Variants of a minibinder against Klebsiella YedD

A loop tryptophan, flanked by two arginines and joined by a methionine from another loop, marks this site on the Klebsiella lipoprotein YedD. The binder is a 77-residue miniprotein that meets it with a helix, two strands and several loops. All structures and outcomes here are computed, and none has been tested by experiment.

Target sequence: MMKKIVMAGALLTLAGCVQVDTYEAVVKAPAPAGLEGFWQSKGPQSAMVSPEAIATFIVTKDGDTLDCRQWQRVIAEPGKLMNRDNQVYNVTSSLDIYPIERNGNTLEYDRMTLTRVERLTPECEQAWKKNQTVSTTAQ

Starting binder sequence: GGKIYRMRTPPPKSDWELAEAVSEFMREKVGAEPLNVDPLPSSDPNIVVFLLKTDRGVFLVRVYLEEEPFLVEIEEL

Here is the predicted structure of the unmutated complex.
């Protein structure tokens, strides 16, 4: 029992120890070159899920983000880019922390492959506009 | 038809991840290989509905979002 727990614990601490105290304490990082813009999933999120499932990720120059997922419901979460240990992360307002890896016009994010797009879906555009209004008021 | 299965799941980050959790339950616990999942409209904002097609039949899935963890009812059509 002890030997199995120690091995598992050591692997977990090396692989997954990115934490933040509060969302407000996250120091927002500006977007690295090429990350600003609109990113959207193409095709189904899995072999079984219909193509109507769309993930959209929005990144501003100043490092504000929106994680907007639509299928049955539109679930949109604002966030901040964060640099930690030479890795860029999105930290959502609910304190989810996702590493971001860009390769040209593709982006790996929360186990999804996104591609750059020029237009948002109407649903995520509405969510983005609402987020910008709330953010301005909250200042 | 007519059999109803039930499961519980913590809330995921998207409704398609919710559908994936239900699909895994059907594969592992029921032996029904999932083939396709389609969202369905719901008049109740506290209930997510989708259609799960499997090699063992078609199921109507209702997810009760007010339960903690979520309650899922999977009804064979």
């Amino acid at each position: 029992m002890m030997k199995k727990i120690v091995m598992a614990g050591a692997l977990l601490t090396l692989a997954g120890c990115v934490q933040v105290d509060t969302y407000e304490a996250v120091v927002k990082a500006p977007a690295p070159a090429g990350l600003e813009g609109f990113w959207q999933s193409k095709g189904p999120q899995s072999a079984m899920v219909s193509p109507e499932a769309i993930a959209t990720f929005i990144v501003t120059k100043d490092g504000d983000t929106l994680d907007c997922r639509q299928w049955q419901r539109v679930i949109a979460e604002p966030g901040k880019l964060m640099n930690r240990d030479n890795q860029v992360y999105n930290v959502t307002s609910s304190l989810d922390i996702y590493p971001i890896e860009r390769n040209g016009n593709t982006l790996e994010y929360d186990r999804m492959t996104l591609t750059r797009v020029e237009r948002l879906t109407p649903e995520c555009e509405q969510a983005w506009k609402k987020n910008q209004t709330v953010s301005t008021t909250a200042q | 038809g007519g059999k109803i299965y039930r499961m519980r799941t913590p809330p995921p980050k998207s409704d398609w991840e919710l559908a994936e959790a239900v699909s895994e339950f059907m594969r592992e616990k029921v032996g029904a290989e999932p083939l396709n999942v389609d969202p369905l409209p719901s008049s109740d904002p506290n209930i997510v509905v989708f259609l799960l097609k499997t090699d063992r039949g078609v199921f109507l899935v209702r997810v009760y979002l007010e339960e903690e963890p979520f309650l899922v009812e999977i009804e064979e059509l």

In the starting model, binder D15, W16, A19, V37, P39 and F50 surround target W71. Binder D15 and E17 form salt bridges with target R73 and R69, respectively. Each mutant is made from and compared with the current lead, initially this design.

1. Changing D to L at position 15, R to F at 27 and V to T at 37 is disfavored by the calculation. No reliable complex is obtained. Leucine cannot keep binder D15's salt bridge to target R73, a plausible cost, though the other mutations may contribute.

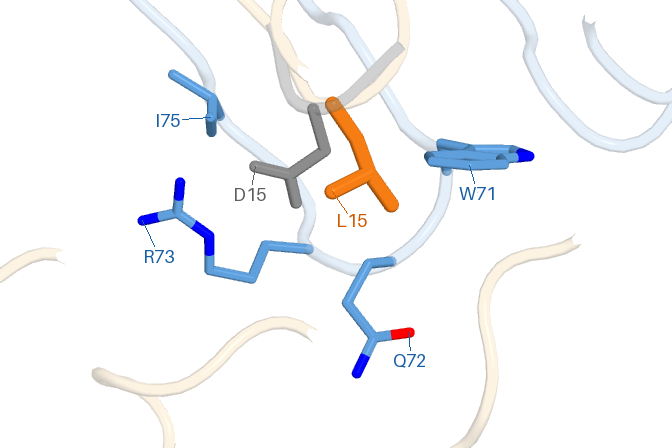
D to L at position 15, overlaid on the earlier pose near target W71, Q72 and R73, with the old side chain gray, the new one orange and target residues blue. In every panel, a dashed line is a polar contact in that particular model; the text counts only contacts that most of the models share.

2. With E to N at position 20, P to L at 34 and L to W at 65, predicted binding is far weaker. The original residues hydrogen-bond to target S46, rest on target M48 and lie against target R73, respectively. The mutant's placement is uncertain, so its contacts cannot explain the loss.

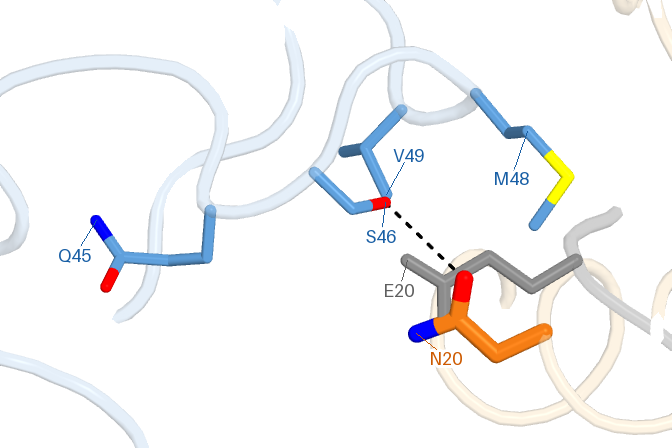
E to N at position 20, with target Q45, S46, M48 and V49.

3. The combination of P to A at position 12, S to A at 23 and N to K at 36 ranks far better and becomes the current lead. Binder A12 newly grazes target I75, and binder K36 brushes target M48 and S50. On the helix, A23 keeps serine's contact with target M48 and may suit that nonpolar side chain better, although no mutation is isolated. Elsewhere, binder K13 gains a salt bridge to target E77 and a hydrogen bond to target S94, while binder E20 trades its bond to target S46 for contact with target V49.

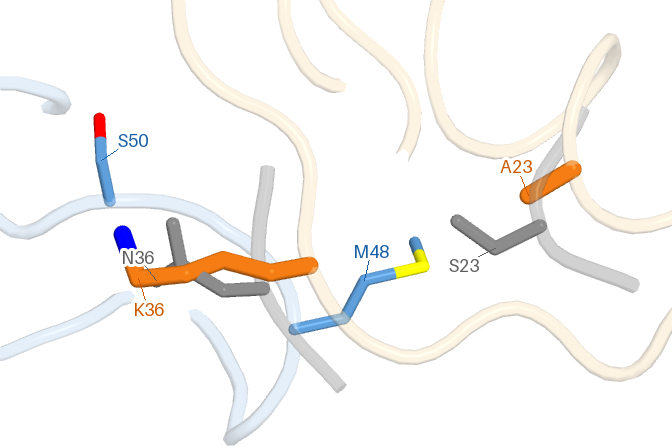
N to K at position 36 and S to A at 23, with target M48 and S50.

4. Mutating E to M at position 17, K to F at 36 and V to E at 48 is computed to be unfavorable. On the strands, binder F36 settles against target M48 and S50, and binder E48 pairs with target R73. However, binder position 17 loses its salt bridge to target R69, and binder K13 loses its own to target E77. These losses may outweigh the gains.

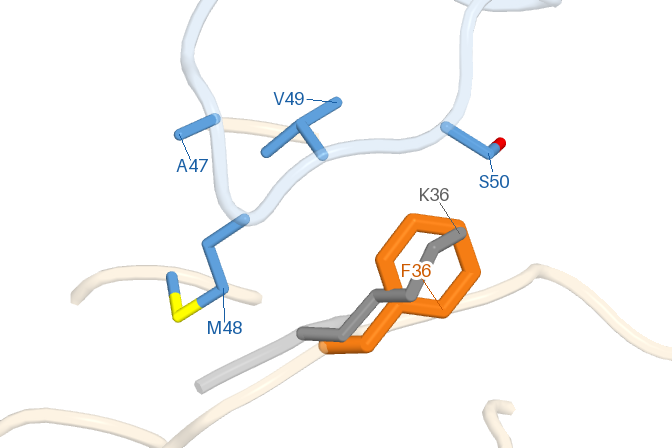
K to F at position 36, with target A47, M48, V49 and S50.

5. The pair E to H at position 20 and L to F at 52 is favored by the calculation, and both mutations join the current lead. Binder H20 restores the helix's hydrogen bond to target S46 while staying against target M48. Binder F52, in the third strand, makes no consistent target contact, and a few contacts lapse elsewhere, including a backbone bond between binder V37 and target S50. Histidine may suit this uncharged patch better than glutamate, but F52 could also act through the fold.

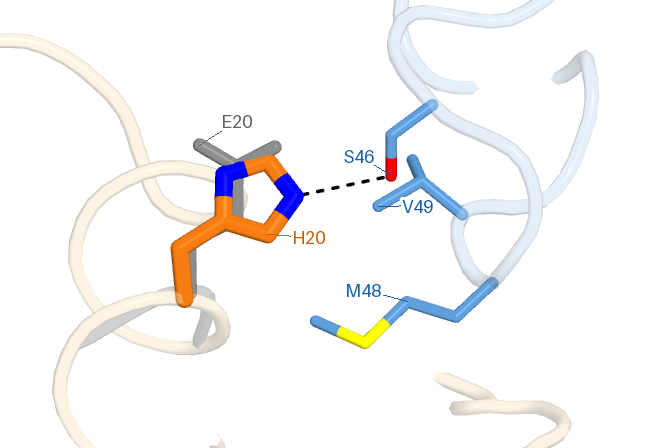
E to H at position 20, with target S46, M48 and V49.

6. A mutant carrying K to H at position 13, D to R at 15 and V to Q at 48 ranks far worse. It has no dependable binding geometry. Arginine at 15 would put a positive charge where aspartate pairs with target R73, and histidine at 13 would probably weaken the pairing with target E77.

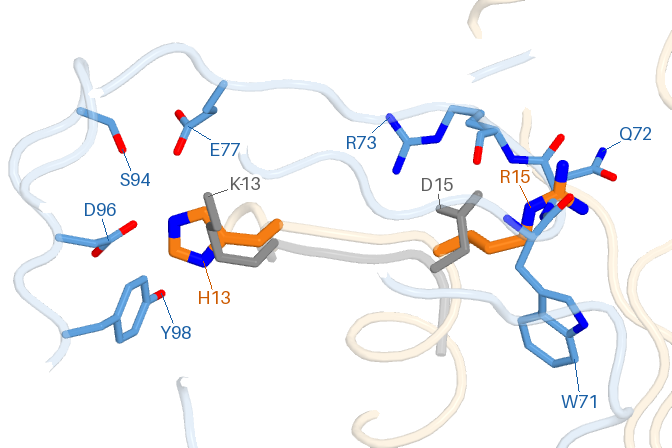
D to R at position 15 and K to H at 13, overlaid on the earlier pose near target W71, R73, E77 and D96.

7. Predicted binding is weaker with K to Y at position 13, D to E at 15 and V to Q at 48. Binder E15 keeps the salt bridge to target R73 and hydrogen-bonds to that loop's backbone. Binder Y13 bonds to target D67 but gives up the salt bridge to target E77, while binder Q48 exchanges valine's packing for a hydrogen bond to target R73. The new polar contacts apparently do not repay what is lost.

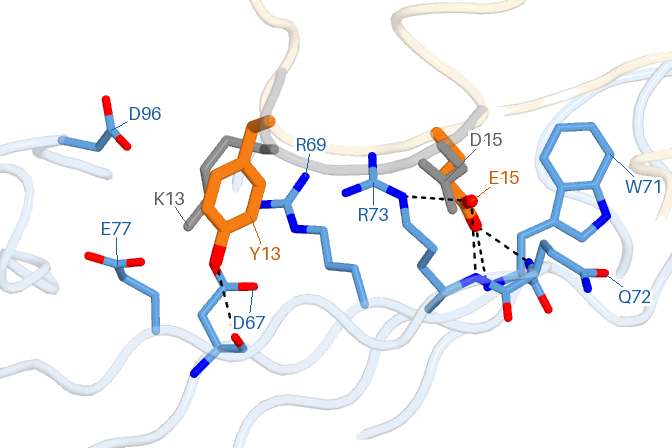
K to Y at position 13 and D to E at 15, with target D67, R69, W71, R73 and E77.

8. The calculation strongly disfavors W to K at position 16, P to L at 39 and L to K at 65. The mutant cannot be placed reliably. In the current lead, binder W16 nestles among target Q45, V49, A53, I54, A55, R69 and W71, a largely nonpolar setting likely to suit lysine poorly. Binder K65 would also bring like charge toward target R73.

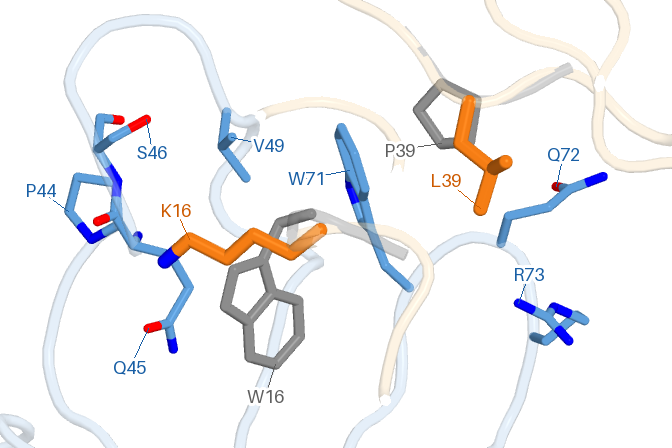
W to K at position 16 and P to L at 39, overlaid on the earlier pose near target Q45, V49, W71 and Q72.

9. Introducing D to I at position 15, P to I at 39 and V to L at 48 is computed to be highly unfavorable. All three original residues touch the target's W71 to R73 loop, and no trustworthy complex emerges. Loss of aspartate's salt bridge and hydrogen bond is a likely contributor.

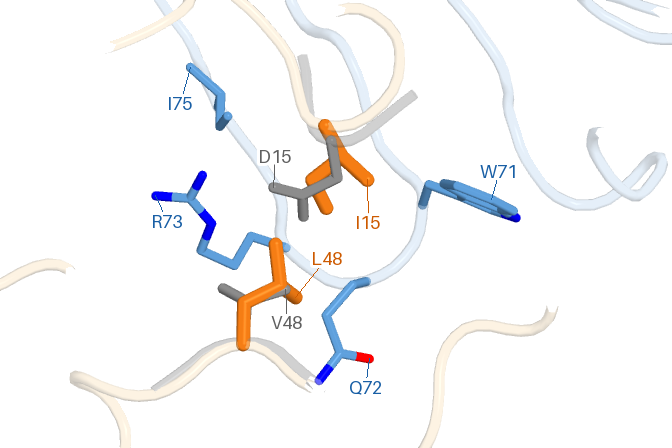
D to I at position 15 and V to L at 48, overlaid on the earlier pose near target W71, Q72 and R73.

10. Together, K to E at position 13 and D to T at 15 make predicted binding far weaker. The new contacts are unresolved, but glutamate would face the acidic target E77, and threonine has no charge to offer target R73. Both salt bridges are presumably lost.

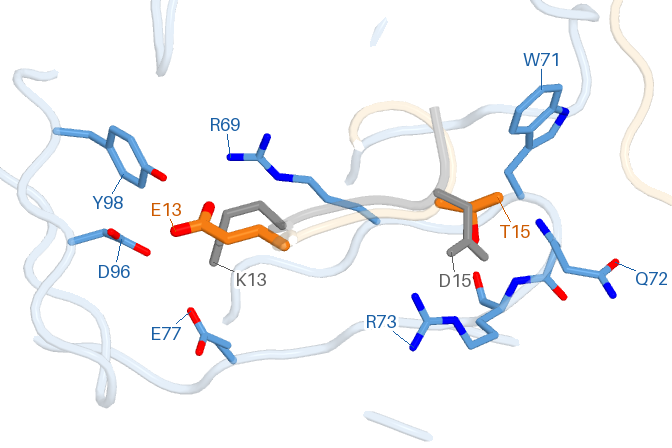
K to E at position 13 and D to T at 15, overlaid on the earlier pose near target R69, R73 and E77.

11. The mutant with D to M at position 15, A to M at 19 and V to M at 37 ranks far worse. Each original residue lies against target W71, and the mutant finds no convincing orientation. Three long side chains may crowd the tryptophan, besides removing the charge that pairs with target R73.

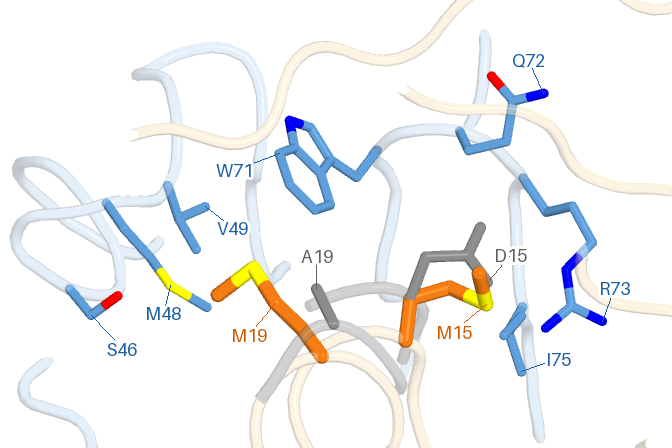
D to M at position 15 and A to M at 19, overlaid on the earlier pose near target M48, W71 and R73.

12. Changing V to A at position 37 and L to V at 40 leaves predicted binding about the same, and the current lead is kept. Binder A37 and V40 retain their hydrogen bonds to target M48 and Q72, respectively, which use the binder's backbone and so probably tolerate the substitutions. Position 37 loses its packing against target M48 and W71, perhaps offset by binder F52 reaching target M48 and binder H20 meeting target V49.

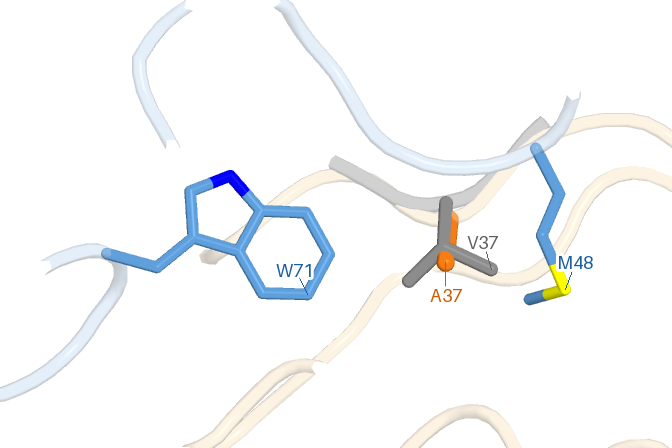
V to A at position 37, with target M48 and W71.

13. With P to L at position 39 and V to S at 48, the mutant ranks about level and is not adopted. Binder L39 covers target W71 and Q72 as proline does, while binder S48 only skims target Q72 and R73. This tolerance suggests that mutant 8 suffers mainly from one or both of its lysines.

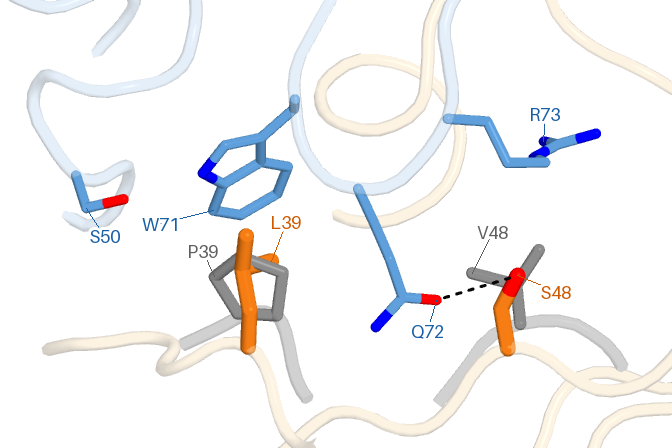
P to L at position 39 and V to S at 48, with target S50, W71, Q72 and R73.

14. The pair L to I at position 35 and V to L at 48 is computed to be roughly neutral, so the current lead stands. These conservative strand mutations preserve the old contacts: binder I35 grazes target A47 and M48, and binder L48 rests on target Q72 and R73.

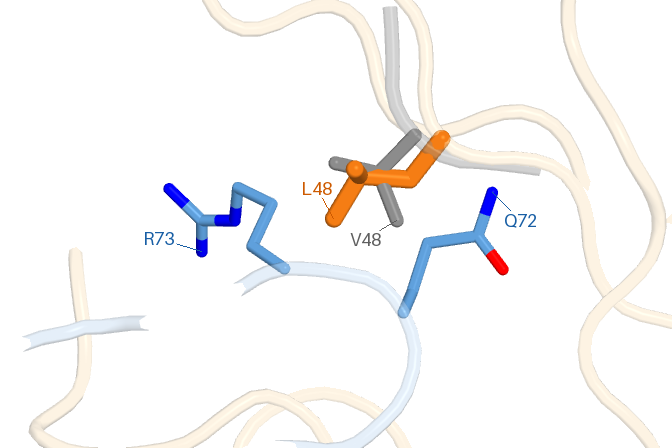
V to L at position 48, with target Q72 and R73.

15. Mutating K to R at position 13 and A to F at 19 is strongly disfavored by the calculation. No reliable pose results. Arginine preserves the charge, so the likelier cause is phenylalanine crowding target W71 where alanine fits, although the two mutations are not separated.

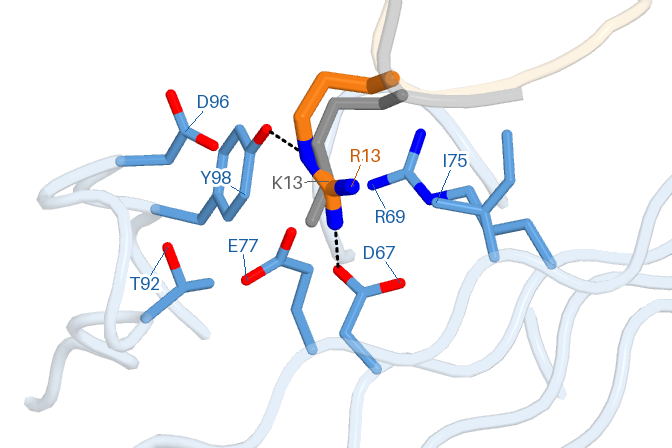
K to R at position 13, with target D67, R69, E77 and D96.

16. The combination of K to Y at position 13, L to K at 18 and L to F at 40 ranks worse. Binder Y13 replaces the salt bridge to target E77 with hydrogen bonds to the target backbone, binder K18 sets like charge beside target R73, and binder F40 keeps its backbone bond to target Q72. Binder D15 also loses its packing on target W71 and Q72 and its bond to the target R73 backbone, suggesting a less well seated helix.

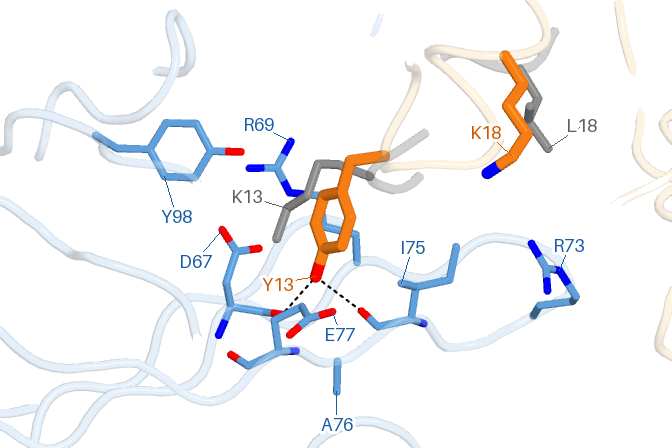
K to Y at position 13 and L to K at 18, with target D67, R69, R73, I75 and E77.

The best design overall is mutant 5, which ranks far better than the start and has a confidently predicted interface. It carries P to A at position 12, E to H at 20, S to A at 23, N to K at 36 and L to F at 52.

Final binder sequence: GGKIYRMRTPPAKSDWELAHAVAEFMREKVGAEPLKVDPLPSSDPNIVVFLFKTDRGVFLVRVYLEEEPFLVEIEEL

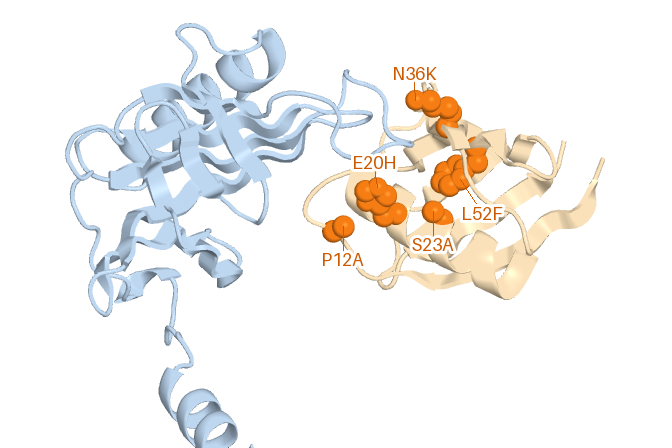
The whole final complex, with the target pale blue, the binder pale orange and side chains that differ from the start as orange spheres.

Because the mutations come in groups, preferences at single positions are inferred. The predictions favor a helix with aspartate at 15 for target R73, a large aromatic at 16 for the nonpolar patch, an acid at 17 for target R69 and a small residue at 19 against target W71. They also favor lysine at 13 near target E77, histidine at 20 for target S46 and alanine at 23 against target M48. Binder positions 37 and 40 supply backbone hydrogen bonds and, like 39 and 48, accept some uncharged substitutions. The changes to avoid are removing the acid at 15, replacing the tryptophan at 16 with a charged residue, adding bulk at 19 and placing positive charge near target R73.